Engineering a nanobody against the UPF0342 protein SAMN02745885_00410

The target, from Carboxydocella, is represented by this sequence: MVNVYDKAYELARALKASPEFLSYTKIKEKLEKDKETWQRIVDFRQKQLEIQARQLQGQKIEEELSQLQNLFNLLAANRDIAEFFQAEYAFSRLMFDIQKIIGEAVGLDMDWEKQMKTGS

The starting nanobody has this sequence: QVQLQESGGGSVQAGGSLRLSCVASGSTLGIKFLDWYRQAPGKQRELVAGIYGFGVSEYGDFVKGRFTISRDNAKNTVYLQMDSLKPEDTAVYYCAALKQLSPIVPKDYWGHGTQVTVSS

Computed backbone of the complex, before any changes:
Amino acid sequence: MVNVYDKAYELARALKASPEFLSYTKIKEKLEKDKETWQRIVDFRQKQLEIQARQLQGQKIEEELSQLQNLFNLLAANRDIAEFFQAEYAFSRLMFDIQKIIGEAVGLDMDWEKQMKTGS
Amino acid sequence: QVQLQESGGGSVQAGGSLRLSCVASGSTLGIKFLDWYRQAPGKQRELVAGIYGFGVSEYGDFVKGRFTISRDNAKNTVYLQMDSLKPEDTAVYYCAALKQLSPIVPKDYWGHGTQVTVSS
Repeated sequence: MVNVYDKAYELARALKASPEFLSYTKIKEKLEKDKETWQRIVDFRQKQLEIQARQLQGQKIEEELSQLQNLFNLLAANRDIAEFFQAEYAFSRLMFDIQKIIGEAVGLDMDWEKQMKTGS
Repeated sequence: QVQLQESGGGSVQAGGSLRLSCVASGSTLGIKFLDWYRQAPGKQRELVAGIYGFGVSEYGDFVKGRFTISRDNAKNTVYLQMDSLKPEDTAVYYCAALKQLSPIVPKDYWGHGTQVTVSS
């Protein structure tokens, strides 16, 4: 009899051993030791979340997004910060792919879109 | 629902350049990744370039520095600048948006594709 939680823990162990996760945690730990630099990343993330909340409320945020883009470019000029963003991307893509595999296996996707469009 | 509209395809001689555009419209909140894929006749669809956040990008190995992905988050538009084009770059190029509908429901949306033809 299959225990779903045992399989979930096996997946979690595999994720922790993945190159994407190891790269992400390595650069994150390096940056966390530099509190000033780490705080710049935290402040950027907080501003991103605040803008996202205004967007959910239906507010126009085009100028705020442009300002956030400029801040990202400034932060990414730091090589370690750029590496962190790249590692975050790689791990986030892996997590999205895993969720897509699970969702498709249990039928959480929208089947009528497949019927209206060729390919799948 | 997300609608994707590609433009900028066409015919060009080897060594030439093209700039593809993709505009995302509709329910664009929650789009995590904006990608360009391509598919040549008889081949599987392959990632050309992907972009995350405000400029973190990844390229397929075959790109070798010839293509540049960029995005304008305020316009929900992603661009693919293709330089030094080769006949083997001939394919239909597809824009894809990878969206999180809920914490456990990922979904991908695809454009209709734009033809790129590179003659020798």

The site is largely helical. Target Phe44, Leu68 and Phe72 form a hydrophobic patch facing the binder's CDR2, while target Tyr89, Arg93, Phe96, Gln99 and Lys100 run along a helix leading to a loop around Leu108. All structures and binding outcomes here are computational predictions, and none has been measured. Residues are numbered sequentially along each chain, without an antibody numbering scheme. Each trial mutates the binder and is compared with the parent sequence, the best design up to that point.

For the variant in trial 1, p.Thr28Ile + p.Leu101Arg + p.Pro106Ala, predicted affinity rises. In CDR3, Leu101 has no stable contact, whereas Arg101 forms a salt bridge with target Asp111 and a hydrogen bond to the target's Met110 backbone. Ala106 packs against target Phe96, Gln99 and Lys100 as the proline does, and position 28 in CDR1 remains out of steady contact. Framework Tyr37 also gains a hydrogen bond to target Arg93. A positive charge beside an acidic loop plausibly helps, but no mutation is tested alone. All three pass into the parent sequence.

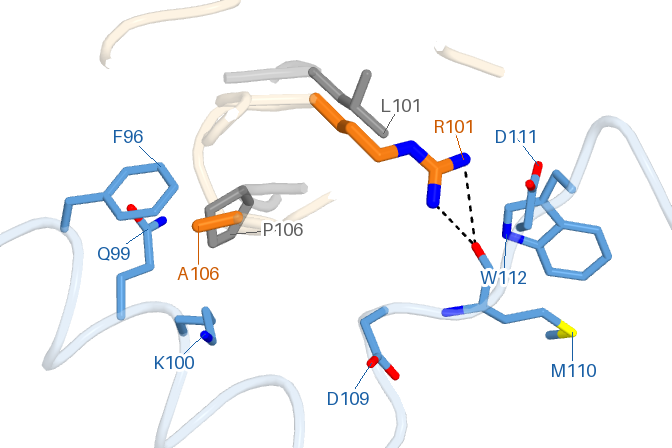
Mutations p.Pro106Ala and p.Leu101Arg near target Phe96, Lys100 and Asp111, with old side chains gray, new ones orange and target residues blue. Throughout, dashed lines are the polar contacts of just the one model drawn; the text goes by what most predictions agree on, which may be fewer bonds.

Introduced in trial 2, p.Phe54Tyr + p.Gln100Ser + p.Ile104Leu is a predicted setback for binding. Tyr54 in CDR2 still packs against target Leu68 and Phe72, but gives up Phe44 and Leu65 and meets Gln48 instead. In CDR3, Ser100 preserves the hydrogen bond to target Gln99, and Leu104 rests more fully on target Leu108. The tyrosine hydroxyl may suit the hydrophobic patch poorly, although the other mutations could contribute. The parent sequence stands.

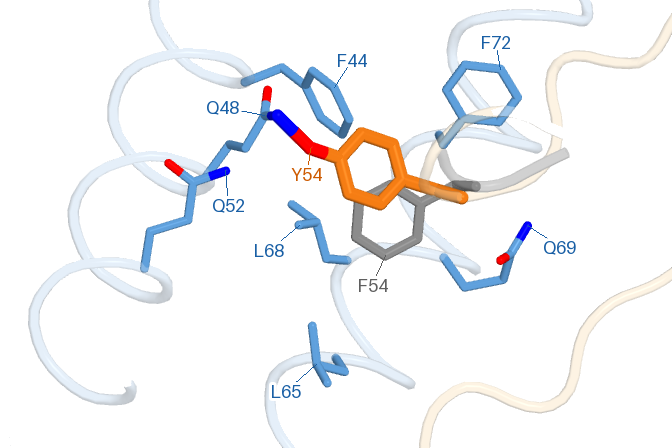
Mutation p.Phe54Tyr among target Phe44, Gln48, Leu65, Leu68 and Phe72.

In trial 3, with p.Gly30Arg, modelled engagement of the target persists essentially unchanged. Gly30 in CDR1 has no steady partner, and the arginine only grazes target Gln55 and Leu56, neither of which offers a complementary charge. The mutation is not kept.

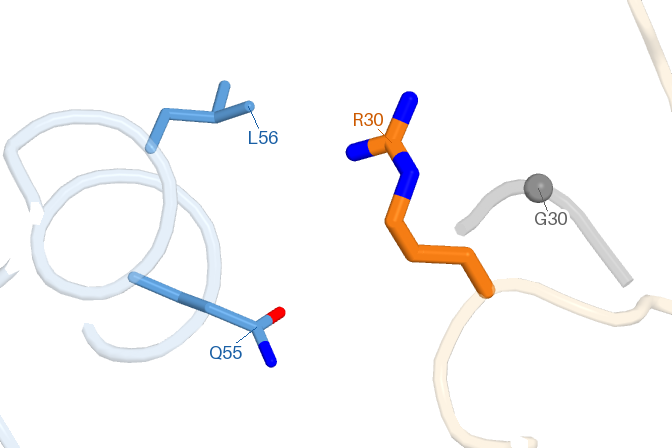
Mutation p.Gly30Arg near target Gln55 and Leu56, with the old binder superimposed on the new pose.

If p.Asp35Leu + p.Pro103Ala + p.Asp108Asn is applied, as in trial 4, binding is expected to go down sharply. In the parent sequence, Asp35 in CDR1 forms a salt bridge with target Arg93, Asp108 in CDR3 forms another with target Lys100, and the Pro103 backbone hydrogen-bonds to target Gln99. The variant cannot be placed reliably on the target, so its contacts are unknown. Neutralizing both acids is a likely cause, though losing the proline could also loosen CDR3. The variant is discarded.

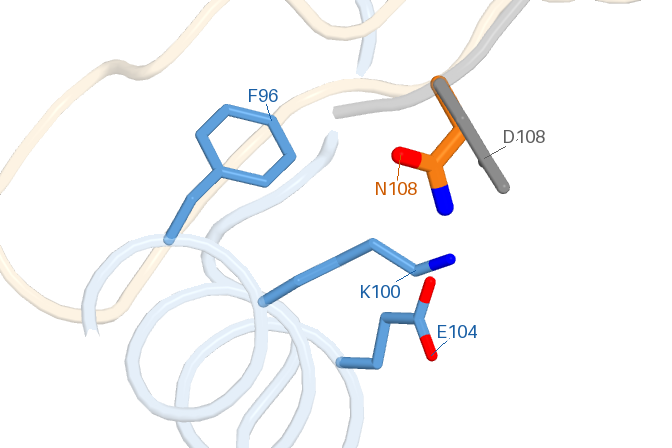
Mutation p.Asp108Asn near target Phe96, Lys100 and Glu104, with the variant superimposed on the earlier design's pose.

Trial 5 makes p.Phe33Tyr + p.Gly50Phe + p.Arg101Val, and the predicted effect on affinity is strongly detrimental. Again, no trustworthy binding position emerges. In the parent sequence, Phe33 in CDR1 lies against target Tyr89, Ser92, Arg93 and Phe96, with Gly50 of CDR2 just reaching Tyr89 and Arg93. A new ring at position 50 may crowd this region, and valine cannot reproduce the salt bridge of Arg101. The effects are inseparable, and none of the mutations is retained.

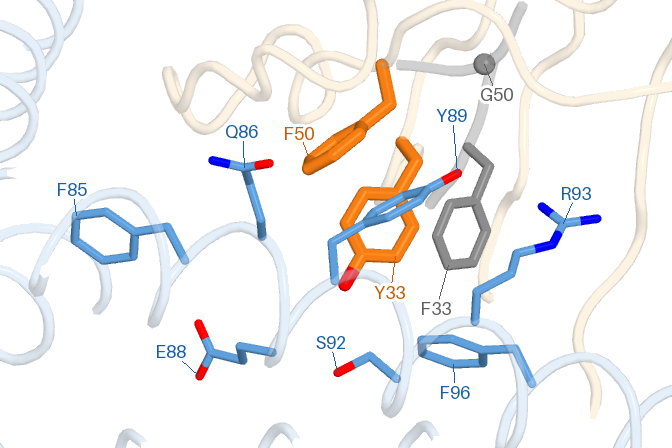
Mutations p.Phe33Tyr and p.Gly50Phe beside target Tyr89, Ser92, Arg93 and Phe96.

In the model for trial 6, p.Ile104Ser appears to leave the binder no better or worse at binding. Ile104 only brushes target Gln99 and Leu108, and serine brushes Gln99 alone, so little packing seems to be at stake. Binder Arg101 also loses its salt bridge without evident cost, which cautions against crediting that bridge for trial 1. Ile104 stays.

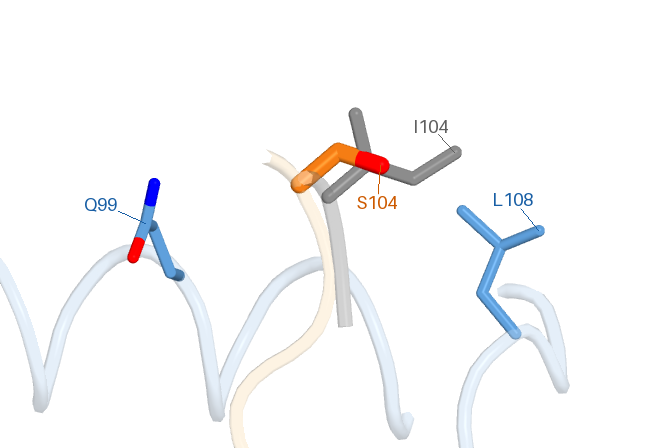
Mutation p.Ile104Ser near target Gln99 and Leu108.

For the variant in trial 7, p.Phe33Leu + p.Ala106Ser + p.Lys107His, computed affinity falls. Leu33 reaches target Tyr89 and Arg93 but no longer Ser92 or Phe96. Ser106 trades the alanine's packing for a hydrogen bond to target Gln99, and His107 loses the lysine's hydrogen bond to the target's Asp109 backbone. Two mutations thus withdraw from target Phe96, and leaving that ring less covered may explain the decline. The parent sequence is retained.

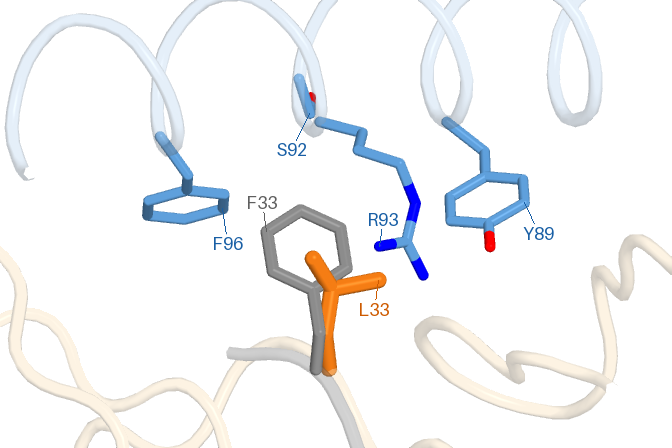
Mutation p.Phe33Leu against target Tyr89, Ser92, Arg93 and Phe96.

Introduced in trial 8, p.Leu98Phe is predicted to be neutral for binding. Both side chains at this CDR3 position pack against target Phe96. Leucine apparently supplies enough hydrophobic surface already, and it is kept.

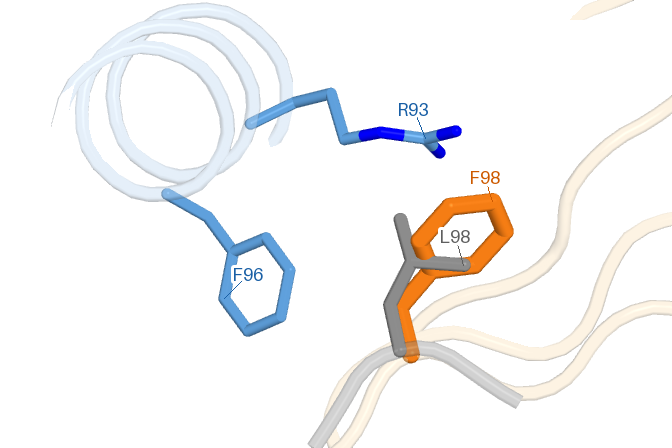
Mutation p.Leu98Phe near target Arg93 and Phe96.

With p.Ser27Gly + p.Lys107Met + p.Asp108Glu in trial 9, predicted engagement holds steady. Gly27 in CDR1 loses the serine's hydrogen bond to target Glu113, and Met107 packs against target Asp109 instead of hydrogen-bonding to it. Glu108 preserves the salt bridge with target Lys100 and, like aspartate, lies near the like charge of target Glu104. This suggests that either acid serves at 108 and that the lost hydrogen bonds matter little. The parent sequence is unchanged.

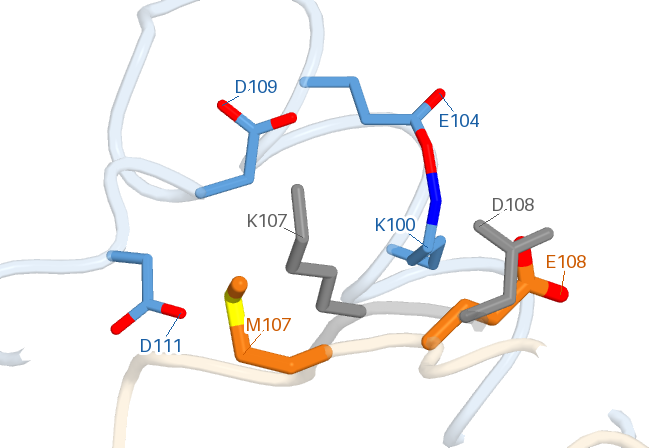
Mutations p.Asp108Glu and p.Lys107Met near target Lys100, Glu104 and Asp109.

If p.Phe54Ile + p.Val56Leu + p.Gln100Phe is applied, in trial 10, binding is expected to go down. Ile54 loses target Phe44 and Phe72, along with the backbone hydrogen bond to target Gln69. Leu56 takes over those two rings but abandons the valine's contacts with target Phe85, Gln86 and Tyr89. Phe100 replaces a hydrogen bond to target Gln99 with packing on Gln99 and Phe96. The rearranged CDR2 suggests that shape matters here as well as hydrophobicity, though position 100 may share the blame. These mutations are dropped.

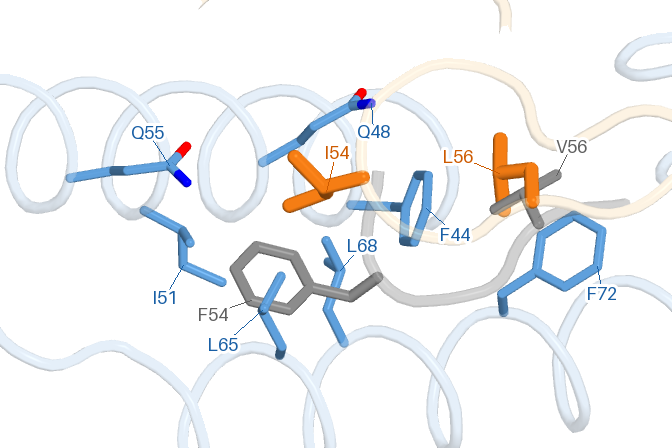
Mutations p.Phe54Ile and p.Val56Leu among target Phe44, Leu68 and Phe72, with the old binder superimposed on the new pose.

Trial 11 makes p.Val105Ile, and no appreciable effect on affinity is expected. Either branched side chain at this CDR3 position packs against target Leu108, and the extra carbon finds no new partner. Val105 remains.

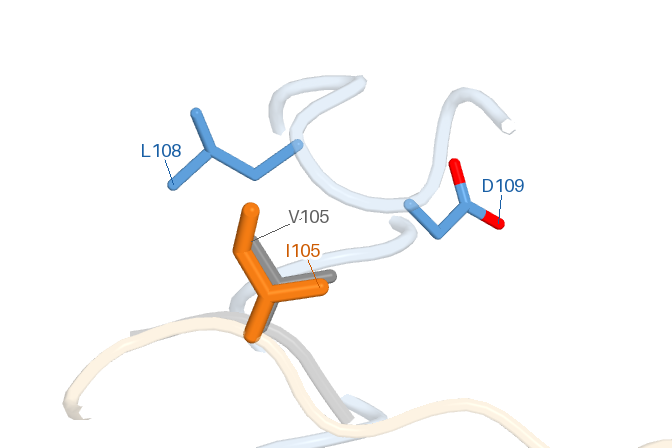
Mutation p.Val105Ile beside target Leu108 and Asp109.

In the model for trial 12, p.Tyr52Asn appears to leave the binder much better at binding. Asn52 in CDR2 packs against target Tyr89, as the tyrosine does, so the visible differences lie elsewhere. The binder's Gly50 backbone gains a hydrogen bond to target Tyr89, its Ile104 backbone gains one to target Gln99, and Leu29 packs against target Gln55, while Phe54 sheds some packing. The smaller residue may let the binder settle more favorably along the helix. The gain belongs to this single mutation, which joins the parent sequence.

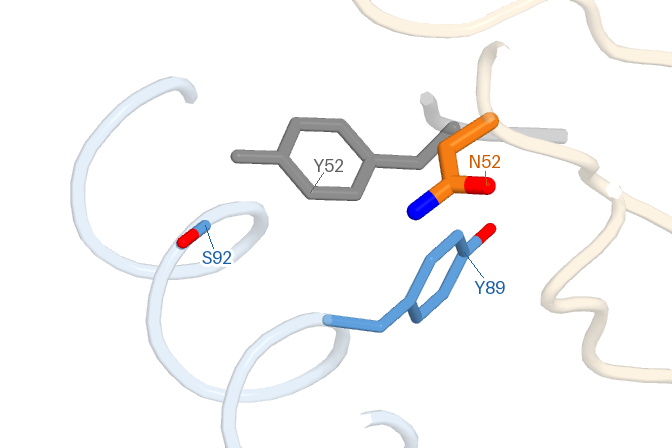
Mutation p.Tyr52Asn beside target Tyr89 and Ser92.

For the variant in trial 13, p.Lys32Phe + p.Gln100Trp + p.Asp108Gln, predicted affinity falls steeply. Phe32 in CDR1 packs against target Phe96, which the lysine scarcely reaches, and Trp100 joins it there. However, the hydrogen bonds to target Gln99 from Gln100 and the backbones of Pro103 and Ile104 disappear. Gln108 hydrogen-bonds to target Lys100 but cannot form a salt bridge. Extra aromatic packing seems a poor exchange for these polar contacts, and the variant is set aside.

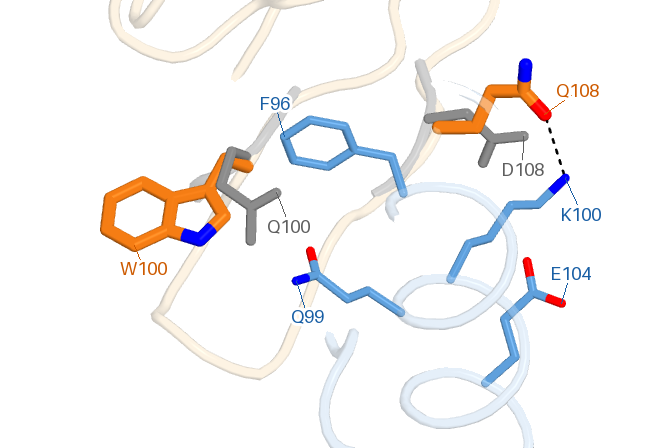
Mutations p.Asp108Gln and p.Gln100Trp near target Phe96, Gln99, Lys100 and Glu104.

Introduced in trial 14, p.Phe33Trp + p.Gly50Ser + p.Arg101Ile is a major predicted setback. Trp33 keeps the phenylalanine's partners, and Ser50 adds hydrogen bonds to target Tyr89 and Arg93. Ile101 packs against target Asp109, which Arg101 by now hardly touches. These contacts do not explain the decline. Binder Glu58 does lose the salt bridge to target Arg93 that it has in the current parent sequence, so added bulk at 33 and 50 may disturb its surroundings. Nothing is carried forward.

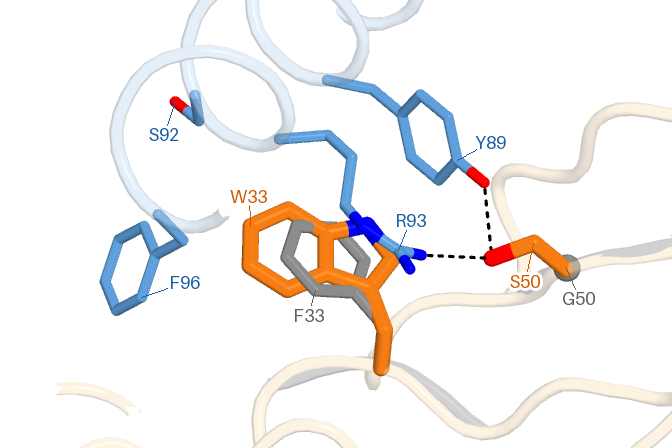
Mutations p.Phe33Trp and p.Gly50Ser against target Tyr89, Ser92, Arg93 and Phe96.

With p.Glu58Tyr in trial 15, modelled engagement wanes markedly. Glu58 in CDR2 both hydrogen-bonds to target Tyr89 and pairs with target Arg93, whereas the tyrosine merely packs against target Gln86 and Tyr89. Binder Gly50 also loses its hydrogen bond, and Phe33 its contact with Arg93. The carboxylate probably helps organize this whole cluster, and Glu58 is retained.

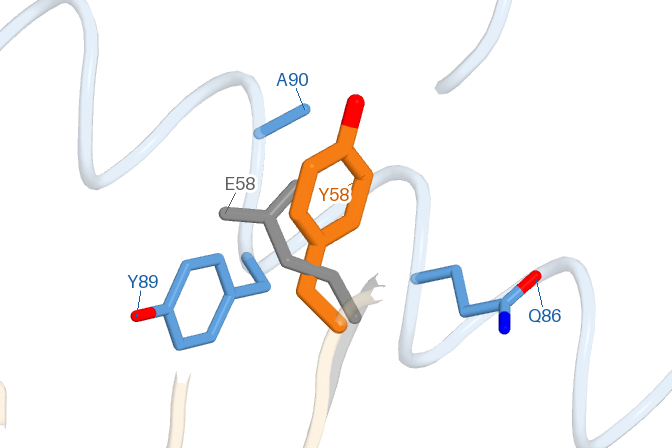
Mutation p.Glu58Tyr near target Gln86, Tyr89 and Ala90, with the old binder superimposed on the new pose.

If p.Phe33Gly is applied, in trial 16, binding is expected to go down greatly. Glycine keeps none of the ring's packing against target Tyr89, Ser92, Arg93 and Phe96, and the hydrogen bonds from binder Tyr37 and Gly50 vanish too. This isolated mutation supports the inference that Phe33 anchors the interface, and the phenylalanine stays.

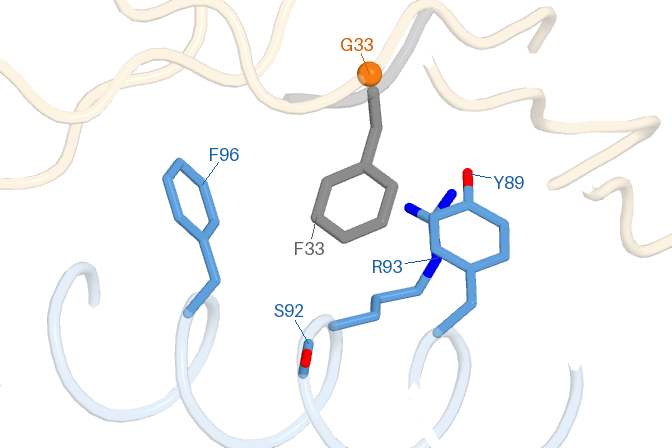
Mutation p.Phe33Gly opposite target Tyr89, Ser92, Arg93 and Phe96.

Trial 17 makes p.Ile104Lys, with little or no effect on affinity expected. Lysine gives up packing against target Leu108 but keeps the backbone hydrogen bond to target Gln99. As with serine earlier, the side chain at 104 seems to matter little. The mutation is not adopted.

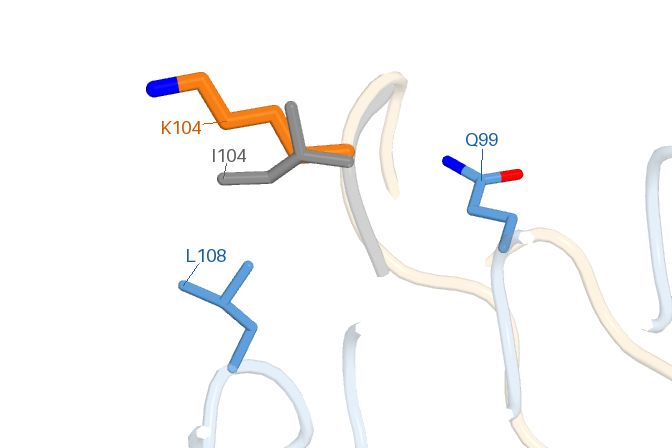
Mutation p.Ile104Lys near target Gln99 and Leu108.

The best design overall is that of trial 12, carrying p.Thr28Ile + p.Tyr52Asn + p.Leu101Arg + p.Pro106Ala. Its interface is modelled with confidence, and it is predicted to bind far better than the starting nanobody.

Its sequence is: QVQLQESGGGSVQAGGSLRLSCVASGSILGIKFLDWYRQAPGKQRELVAGINGFGVSEYGDFVKGRFTISRDNAKNTVYLQMDSLKPEDTAVYYCAALKQRSPIVAKDYWGHGTQVTVSS

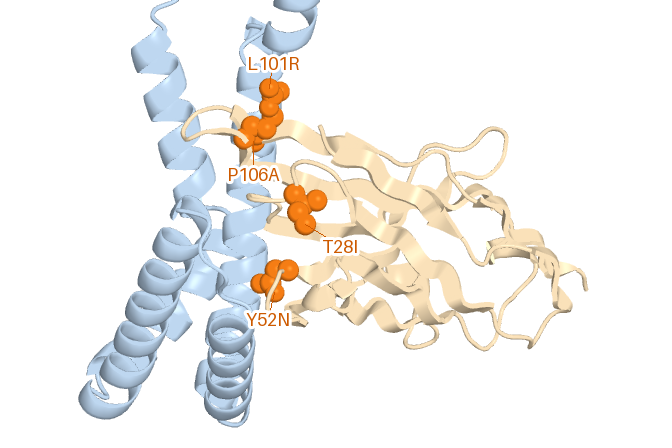
The final complex, with the target pale blue, the binder pale orange and side chains that differ from the start shown as orange spheres.

Against this target, the predictions favor a binder built around the helix bearing Tyr89, Arg93 and Phe96. The clearest evidence, from single mutations, supports Phe33 lying along that helix, an acidic Glu58 pairing with target Arg93, and asparagine in place of tyrosine at 52. Combined mutations suggest, less firmly, keeping Gly50 small, Phe54 and Val56 at the hydrophobic patch around target Phe72, Gln100 hydrogen-bonded to target Gln99, and acids at 35 and 108 opposite target Arg93 and Lys100. Binder positions 30, 98, 104 and 105 tolerate the substitutions tried without predicted gain. The changes to avoid are removing the ring at 33, neutralizing the interface acids, adding bulk beside target Tyr89, and trading the polar contacts with target Gln99 for large aromatic side chains.